The target is a bacterial thioesterase superfamily protein, possibly a single domain of it.

Target sequence: MSRKAYFSSPSGCPAPLCHTVERTVRFEEVDPMNIVWHGRYPGYFEDGRVALGDMYGIGYMDLYKYKIAAPIKKMQVDYIKPLHFGETFSIETMLHWTEAARMNYEFIIRNSDGEKTTTGCTVQLFVQDGELMMYQPDFFAEMCLKWKENSLSPLRPASR

Starting binder sequence: EKLKEKLKGKKADDKVVEPVVKIGKELGYEVEVTYDEDDDTINVRFRKDGETIVFLFADLSFL

The predicted pose of the binder on its target:
């Protein structure tokens, strides 16, 4: 049985921007059964989202510079199998293309054997001066233009 | 540009979609409105002379 994709990808749209980071499960992240407590996964998603965002100038500090908040409108987490204490895992983050004023992030977490353990998505909107932005902020639209034109390069080395 | 200026000051509230559509049509745009059930957002797509602009509207109560 195939699972529904988190975001639609119309024909001709640019491929997602991708970045992968690695983490190791810490003692405080596991429950008494020695598996990661389900409430930690939003933080793992945030780690991936921050790393990708910083690479392309659309991270928290870039938003702050322009006095824009990006609250999460939707979050979905799908638990496939557990991570255990001491395990190294990867967080693959994908930013999906859209013409709308939103950021569509997808996440895939894999254990050290390469098996998917968790997938999910977040949707963020843009807020400035307490108001929802109807159209993409200029800095985001400029990044998207380069992305569509296949001329986008990371602004900074990838963070871990 | 002229569309953004004409709509300046309007809120991205799903209750104001109709006036925004009207303004777009008055400026000569083809207008398509779609609703995204997955995240409860409204997209208004304006097309003119090969140009496309998408405006997003949502219930502002989550702010």

All structures and binding effects described here are predicted by computation, and none has been measured.

## Mutant 1

The binder receives K10L, I42T and I53L. Its loop residue K10 only grazes target M134, while strand residues I42 and I53 make no lasting target contact. The set is predicted to stabilize the complex, and this mutant becomes the best design so far. The new side chains stay just as peripheral, and binder L63 loses its contact with target V127, so the contacts do not explain the gain.

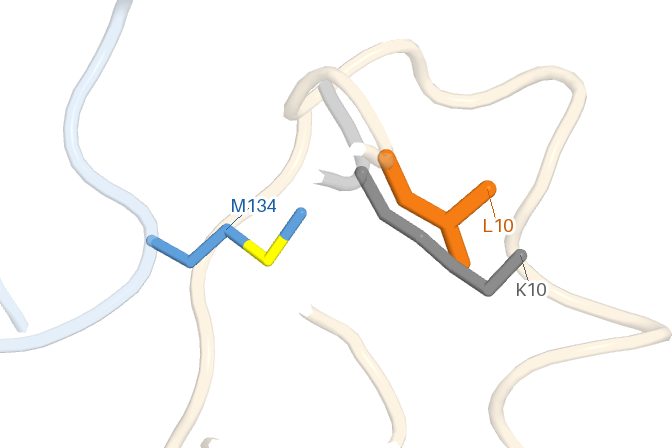
K10L near target M134, with the old side chain in gray, the new one in orange and target residues in blue. Here and below, any dashes link polar atoms that lie close in one sampled model; the text follows the consensus of the predictions, so the two can differ.

## Mutant 2

D39K and L56E each introduce a new charge. Binder loop residue D39 forms a salt bridge with target R102 and touches K73 and K74. L56, in strand 3, packs against target R102 and L125 and hydrogen-bonds to M134, backbone to backbone. The pair is predicted to destabilize the complex greatly, and no reliable binding mode emerges. Plausibly, the lysine is repelled by its basic neighbors and the glutamate is costly to bury.

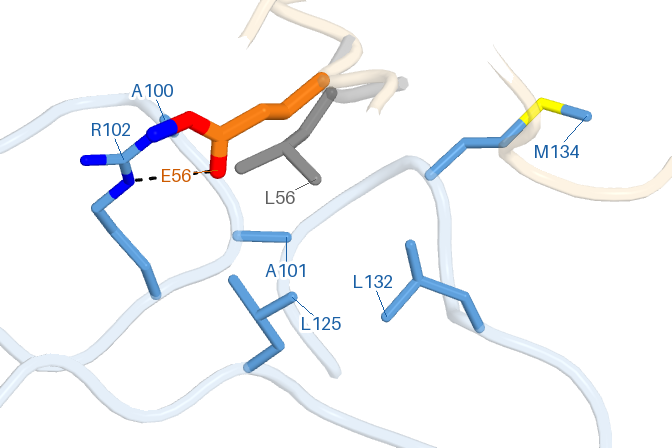
L56E with target A100, A101, R102, L125, L132 and M134.

## Mutant 3

This mutant combines K4R, A12V and F57Y. Binder K4, in helix 1, rests on target Y135, A12 on L132 and M134, and F57 on M134. The predicted effect is destabilizing. R4 adds a salt bridge to target D138 and a hydrogen bond to the Q136 backbone, but V12 and Y57 make only glancing contacts. Lost nonpolar packing may outweigh the new polar links.

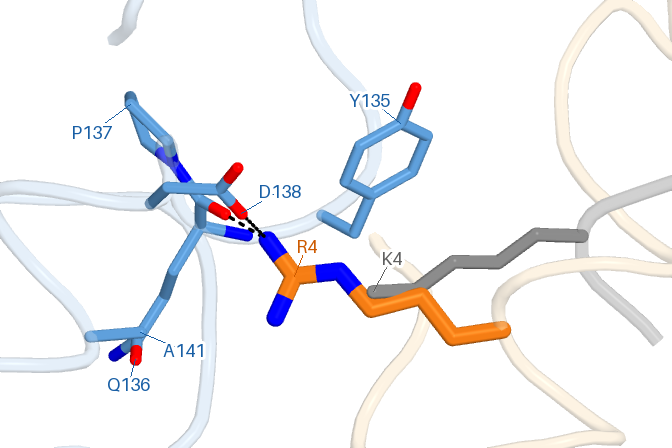
K4R with target Y135, Q136, P137, D138 and A141.

## Mutant 4

V54A and F57L shrink side chains in binder strand 3, where V54 lies against target E99 and A100 and F57 against M134. Together they are predicted to destabilize the complex. Both keep their partners, but the smaller groups probably bury less surface.

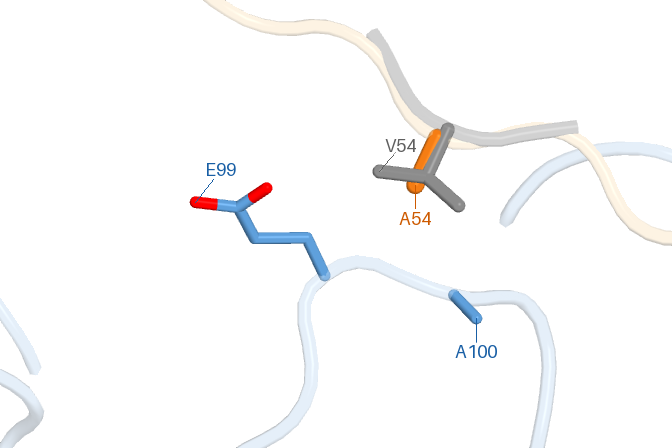
V54A with target E99 and A100.

## Mutant 5

K4L alters the binder's helix contact with target Y135, and N43E changes a strand 2 residue that just brushes target A100. The complex is predicted to be stabilized, making this the best design so far. L4 stays on Y135, and E43 now packs against A100. Binder K8, K15 and T52 gain contacts with target Y135, M134 and E99, respectively, while A12 leaves L132. Leucine may suit the aromatic ring better than lysine, though neither mutation is tested alone.

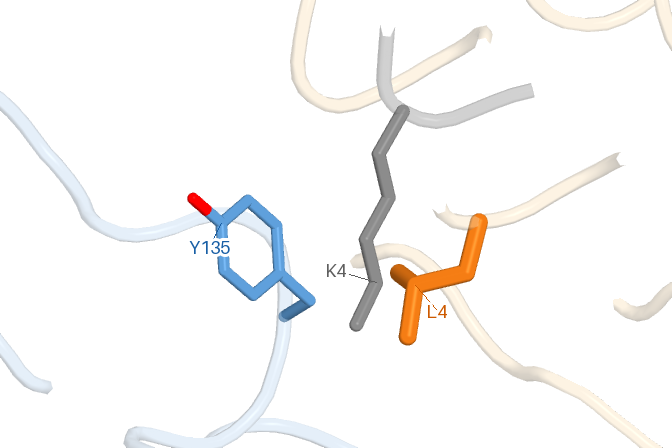
K4L with target Y135.

## Mutant 6

D39L removes the binder carboxylate paired with target R102, and A58I enlarges a loop residue at the fringe of target L125 and L132. The prediction is a destabilized complex. L39 packs against target K74 and V123, and I58 against L132, but the hydrogen bond from binder T41 to R102 disappears along with the salt bridge. The added packing apparently cannot replace these polar partners.

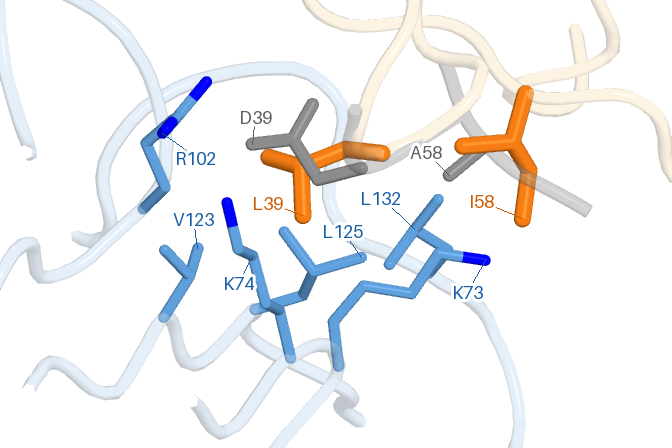
D39L and A58I with target K73, K74, R102, V123, L125 and L132.

## Mutant 7

Next come L56R and D59F. Binder L56 sits among target R102, L125 and L132, whereas loop residue D59 scarcely reaches target K73. They are predicted to destabilize the complex severely, leaving no dependable placement for the binder. An arginine would put positive charge beside target R102 and its neighboring leucines, a likely source of trouble.

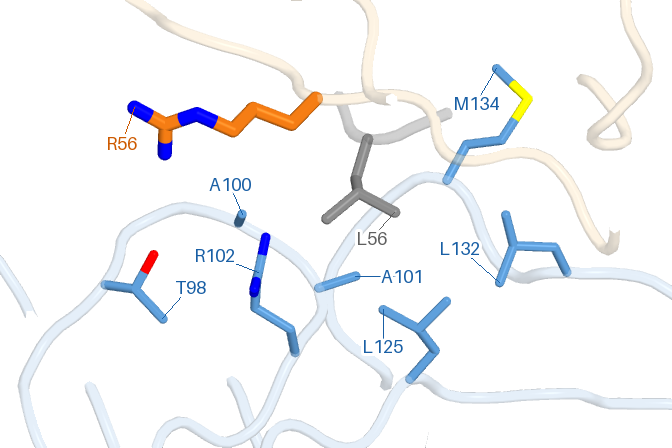
L56R with target T98, A100, A101, R102, L125, L132 and M134.

## Mutant 8

T41D, E43D and V54K change the binder's sheet. T41 hydrogen-bonds to target R102, E43 lies on A100, and V54 on E99 and A100. A large destabilization is predicted. Although D41 forms salt bridges with target K73 and R102 and K54 keeps the valine's partners, the shorter D43 hardly reaches A100. Binder L56 also comes away from target L125 and L132, suggesting that new charge pairs do not repay lost central packing.

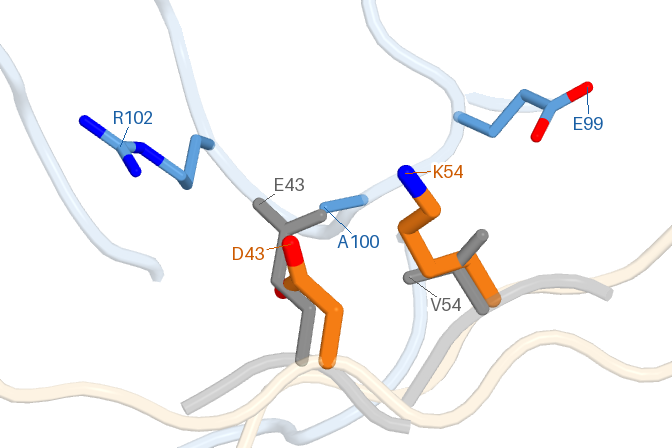
V54K and E43D with target E99, A100 and R102.

## Mutant 9

D38Y, V54W and D59Y add aromatic rings. Binder D38 and D59 lightly touch target K74 and K73, respectively, and V54 covers E99 and A100. The rings are predicted to destabilize the complex strongly. Y38 reaches target R3, K74 and Q76, Y59 hydrogen-bonds to K73 through the backbone, and W54 hydrogen-bonds to E99. However, binder R45 and T52 both lose E99, and L56 loses L132, perhaps because the tryptophan crowds its neighbors.

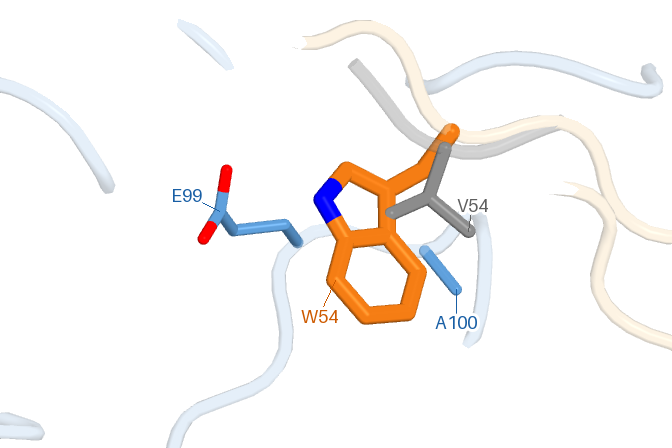
V54W with target E99 and A100.

## Mutant 10

D40W replaces a binder strand 2 residue in marginal contact with target K73, and F55Y adds a hydroxyl to the ring lying on target M134 and Y135. This pair is predicted to destabilize the complex. Both positions keep their contacts, while binder E43 slips off target A100. The contacts offer little explanation beyond that.

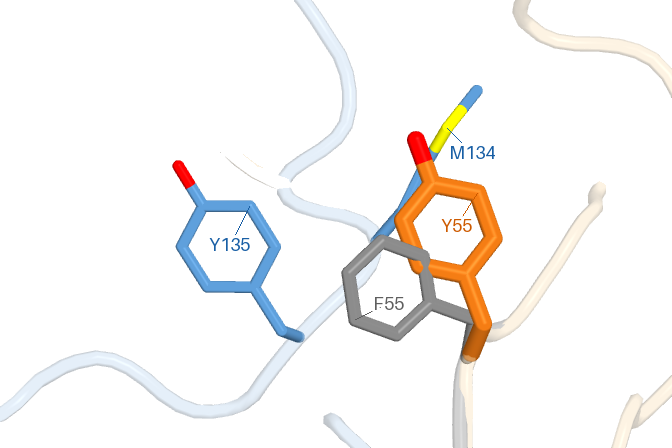
F55Y with target M134 and Y135.

## Mutant 11

The mutations are K8V and R45N. Binder K8 reaches from the helix to target Y135, and R45 from strand 2 to a salt bridge with target E99. Destabilization is the predicted result. Neither replacement holds any lasting target contact, probably because both are too short and asparagine lacks the charge.

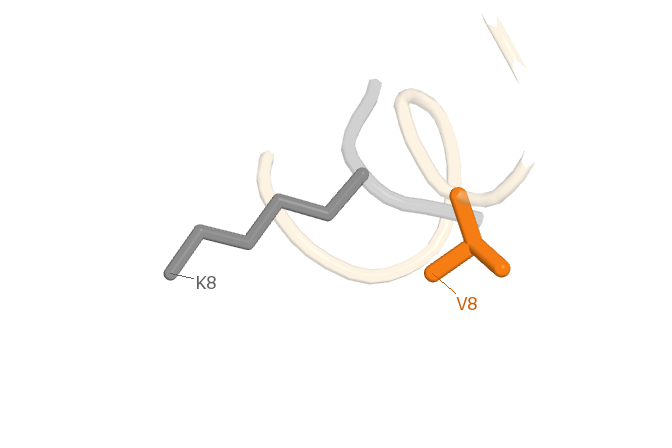
K8V, with the earlier binder overlaid on the new pose and no target residue near enough to be drawn.

## Mutant 12

E43V and A58V place valines where binder E43 packs against target A100 and A58 skims L125 and L132. The complex is predicted to be heavily destabilized. V43 loses touch with the target, and V58 settles on L132 while binder L56 loses that same residue. The loss may reflect both a shorter reach at 43 and competition for L132.

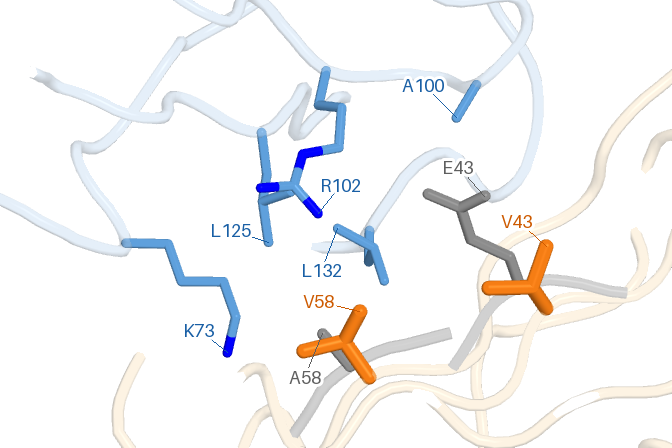
A58V and E43V with target K73, A100, R102, L125 and L132.

## Mutant 13

K15R changes a binder loop residue that pairs with target E131 and lies on M134. L56F enlarges the side chain among target R102, L125 and L132. These are predicted to destabilize the complex. R15 keeps the lysine's contacts and F56 spreads onto target A100 and A101, but binder T41 loses its hydrogen bond to R102 and F62 leaves P71. The ring may fit only by displacing nearby contacts.

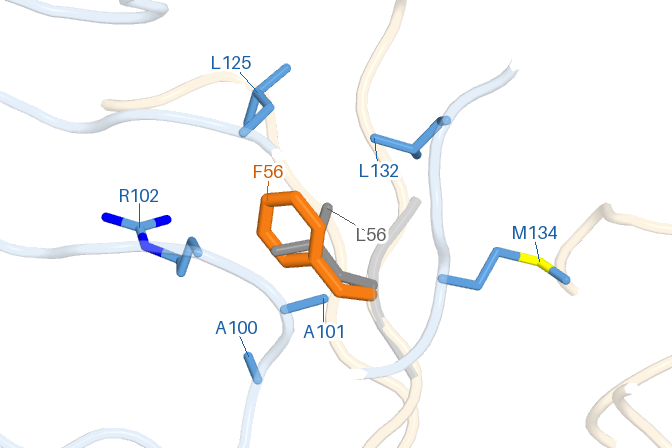
L56F with target A100, A101, R102, L125, L132 and M134.

## Mutant 14

L56V shortens the same binder leucine, and L63E changes the terminal residue resting on target P71. The mutations are predicted to be destabilizing. V56 keeps the backbone hydrogen bond to target M134 and touches A101, but no longer reaches R102, L125 or L132. E63 has no steady partner, and binder F62 loses target L125. Valine seems too short to fill the site, and glutamate a poor match for proline.

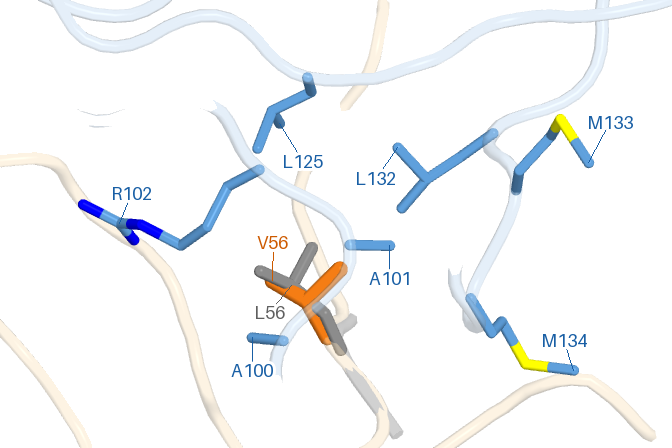
L56V with target A100, A101, R102, L125, L132, M133 and M134.

## Mutant 15

This mutant carries L4V, L56W and A58Y. Binder L4 touches target Y135, L56 packs against R102, L125 and L132, and A58 borders those same leucines. The prediction is a sharp destabilization, with no trustworthy arrangement of the complex. Large rings so close together may overfill the site.

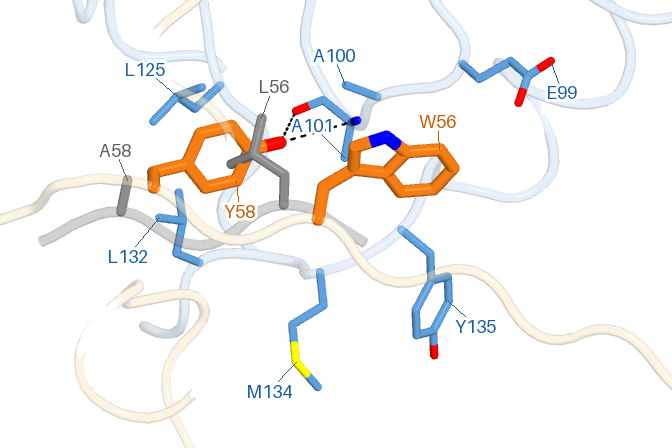
L56W and A58Y with target E99, A100, A101, L125, L132, M134 and Y135.

## Mutant 16

F55Y returns, now with A58D. Binder F55 lies on target M134 and Y135, and A58 at the edge of L125 and L132. The combination is predicted to destabilize the complex. Y55 keeps its partners, and D58 gains a salt bridge with target K73 and packs against L125. Meanwhile binder L56 loses L125, T41 loses R102 and E43 loses A100, so the new charge pair may pull the binder out of position.

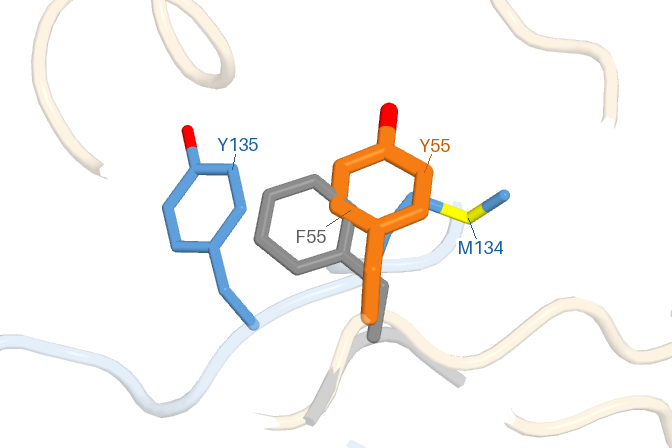
F55Y with target M134 and Y135.

## Mutant 17

K8Q, T41W and A58S are made together. Binder K8 contacts target Y135, T41 hydrogen-bonds to R102, and A58 grazes L125 and L132. They are predicted to destabilize the complex by a wide margin. Q8 loses contact and S58 stays marginal. W41 spreads over target K73, R102, V123 and L125, while R102 trades its salt bridge with binder D39 for one with E43. Binder L56 also loses target L132, suggesting that the indole upsets the surrounding fit.

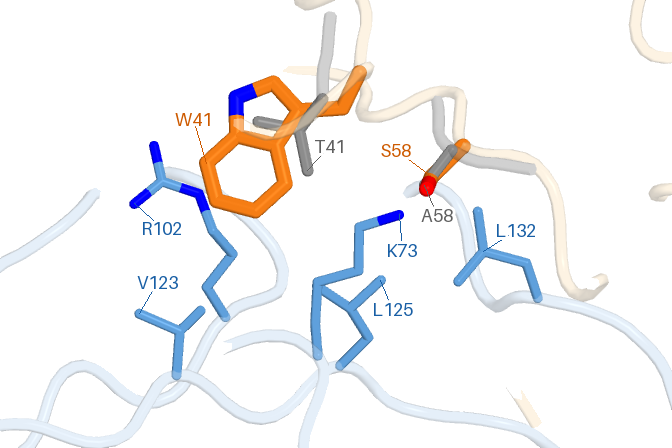
T41W and A58S with target K73, R102, V123, L125 and L132.

## Mutant 18

The binder takes F55I, L56Q and L63F. F55 touches target M134 and Y135, L56 touches R102, L125 and L132, and L63 touches P71. Predicted stability is essentially unchanged, and the best design so far stays in place. I55 keeps its partners, and F63 extends to target I72 and K73. Q56 leaves the target leucines but keeps the backbone link to M134 and hydrogen-bonds to R102 and the A101 backbone. These gains may offset the lost packing.

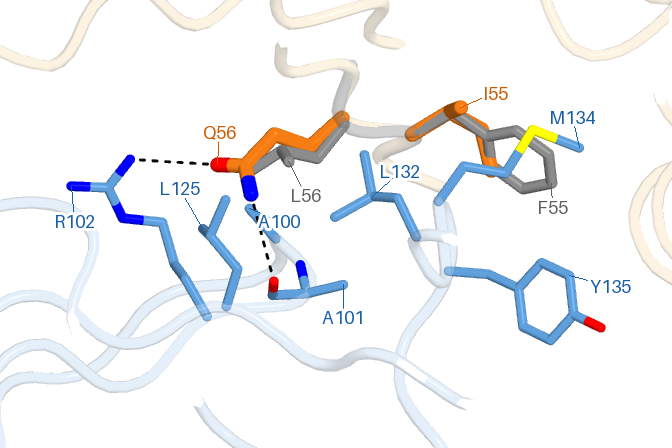
L56Q and F55I with target A100, A101, R102, L125, L132, M134 and Y135.

## Mutant 19

D36N neutralizes a binder strand 1 residue with no lasting target contact, and F55V replaces the ring on target M134 and Y135. The pair is predicted to stabilize the complex and is kept. N36 just brushes target R102, and V55 retains only M134. Valine's preference for strands could help, but the contacts do not account for the gain.

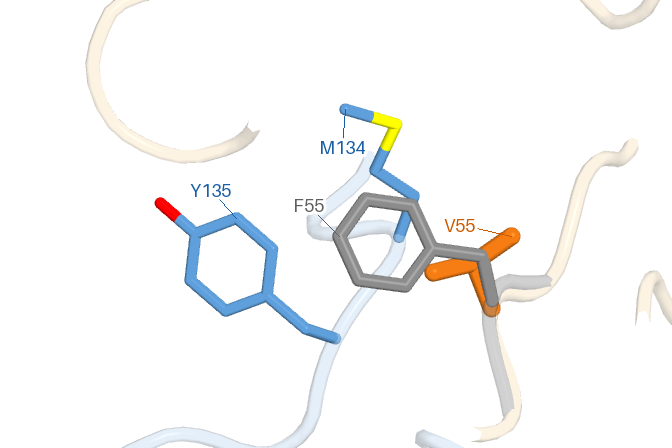
F55V with target M134 and Y135.

## What the predictions favor

Mutant 19 is the best design overall. It carries K4L, K10L, D36N, I42T, N43E, I53L and F55V, which together are predicted to stabilize the complex greatly relative to the start, with a confidently modelled interface.

Final binder sequence: EKLLEKLKGLKADDKVVEPVVKIGKELGYEVEVTYNEDDDTTEVRFRKDGETLVVLFADLSFL

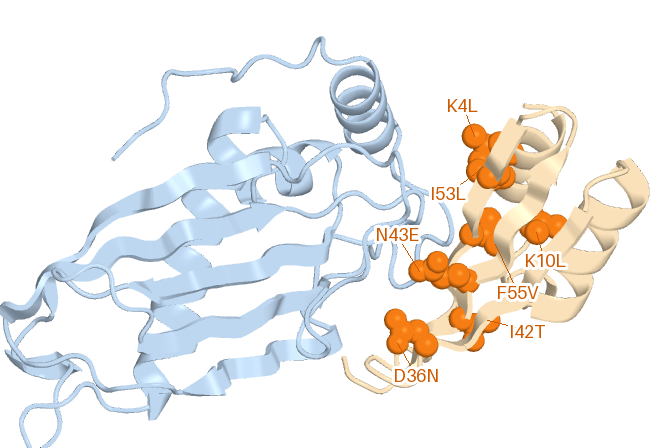
The final complex, with the target in pale blue, the binder in pale orange and side chains that differ from the start as orange spheres.

Since mutations always come in groups, preferences at single positions are inferences. The predictions favor a binder strand that hydrogen-bonds to the target M134 backbone through position 56, with leucine there packing against target R102, L125 and L132. Glutamine is tolerated in one combination, whereas charged, aromatic and shorter replacements all appear in destabilized mutants. Nearby, the favored binder residues are valine at 54 for target E99 and A100, valine at 55 and phenylalanine at 57 for M134, and a small alanine at 58. The binder's nonpolar tail, L60, F62 and L63, covers target P71, L125, V127 and L132.

Around this core, the predictions favor an acid at binder 39 and threonine at 41 for target R102, glutamate at 43 to reach A100, and arginine at 45 for E99. Binder L4 and K8 cover target Y135, with K8 also pairing with D138, and K15 pairs with E131. They disfavor bulky rings at binder 41, 54 and 56, shorter side chains at 8, 43 and 45, and new salt bridges that come at the cost of central packing.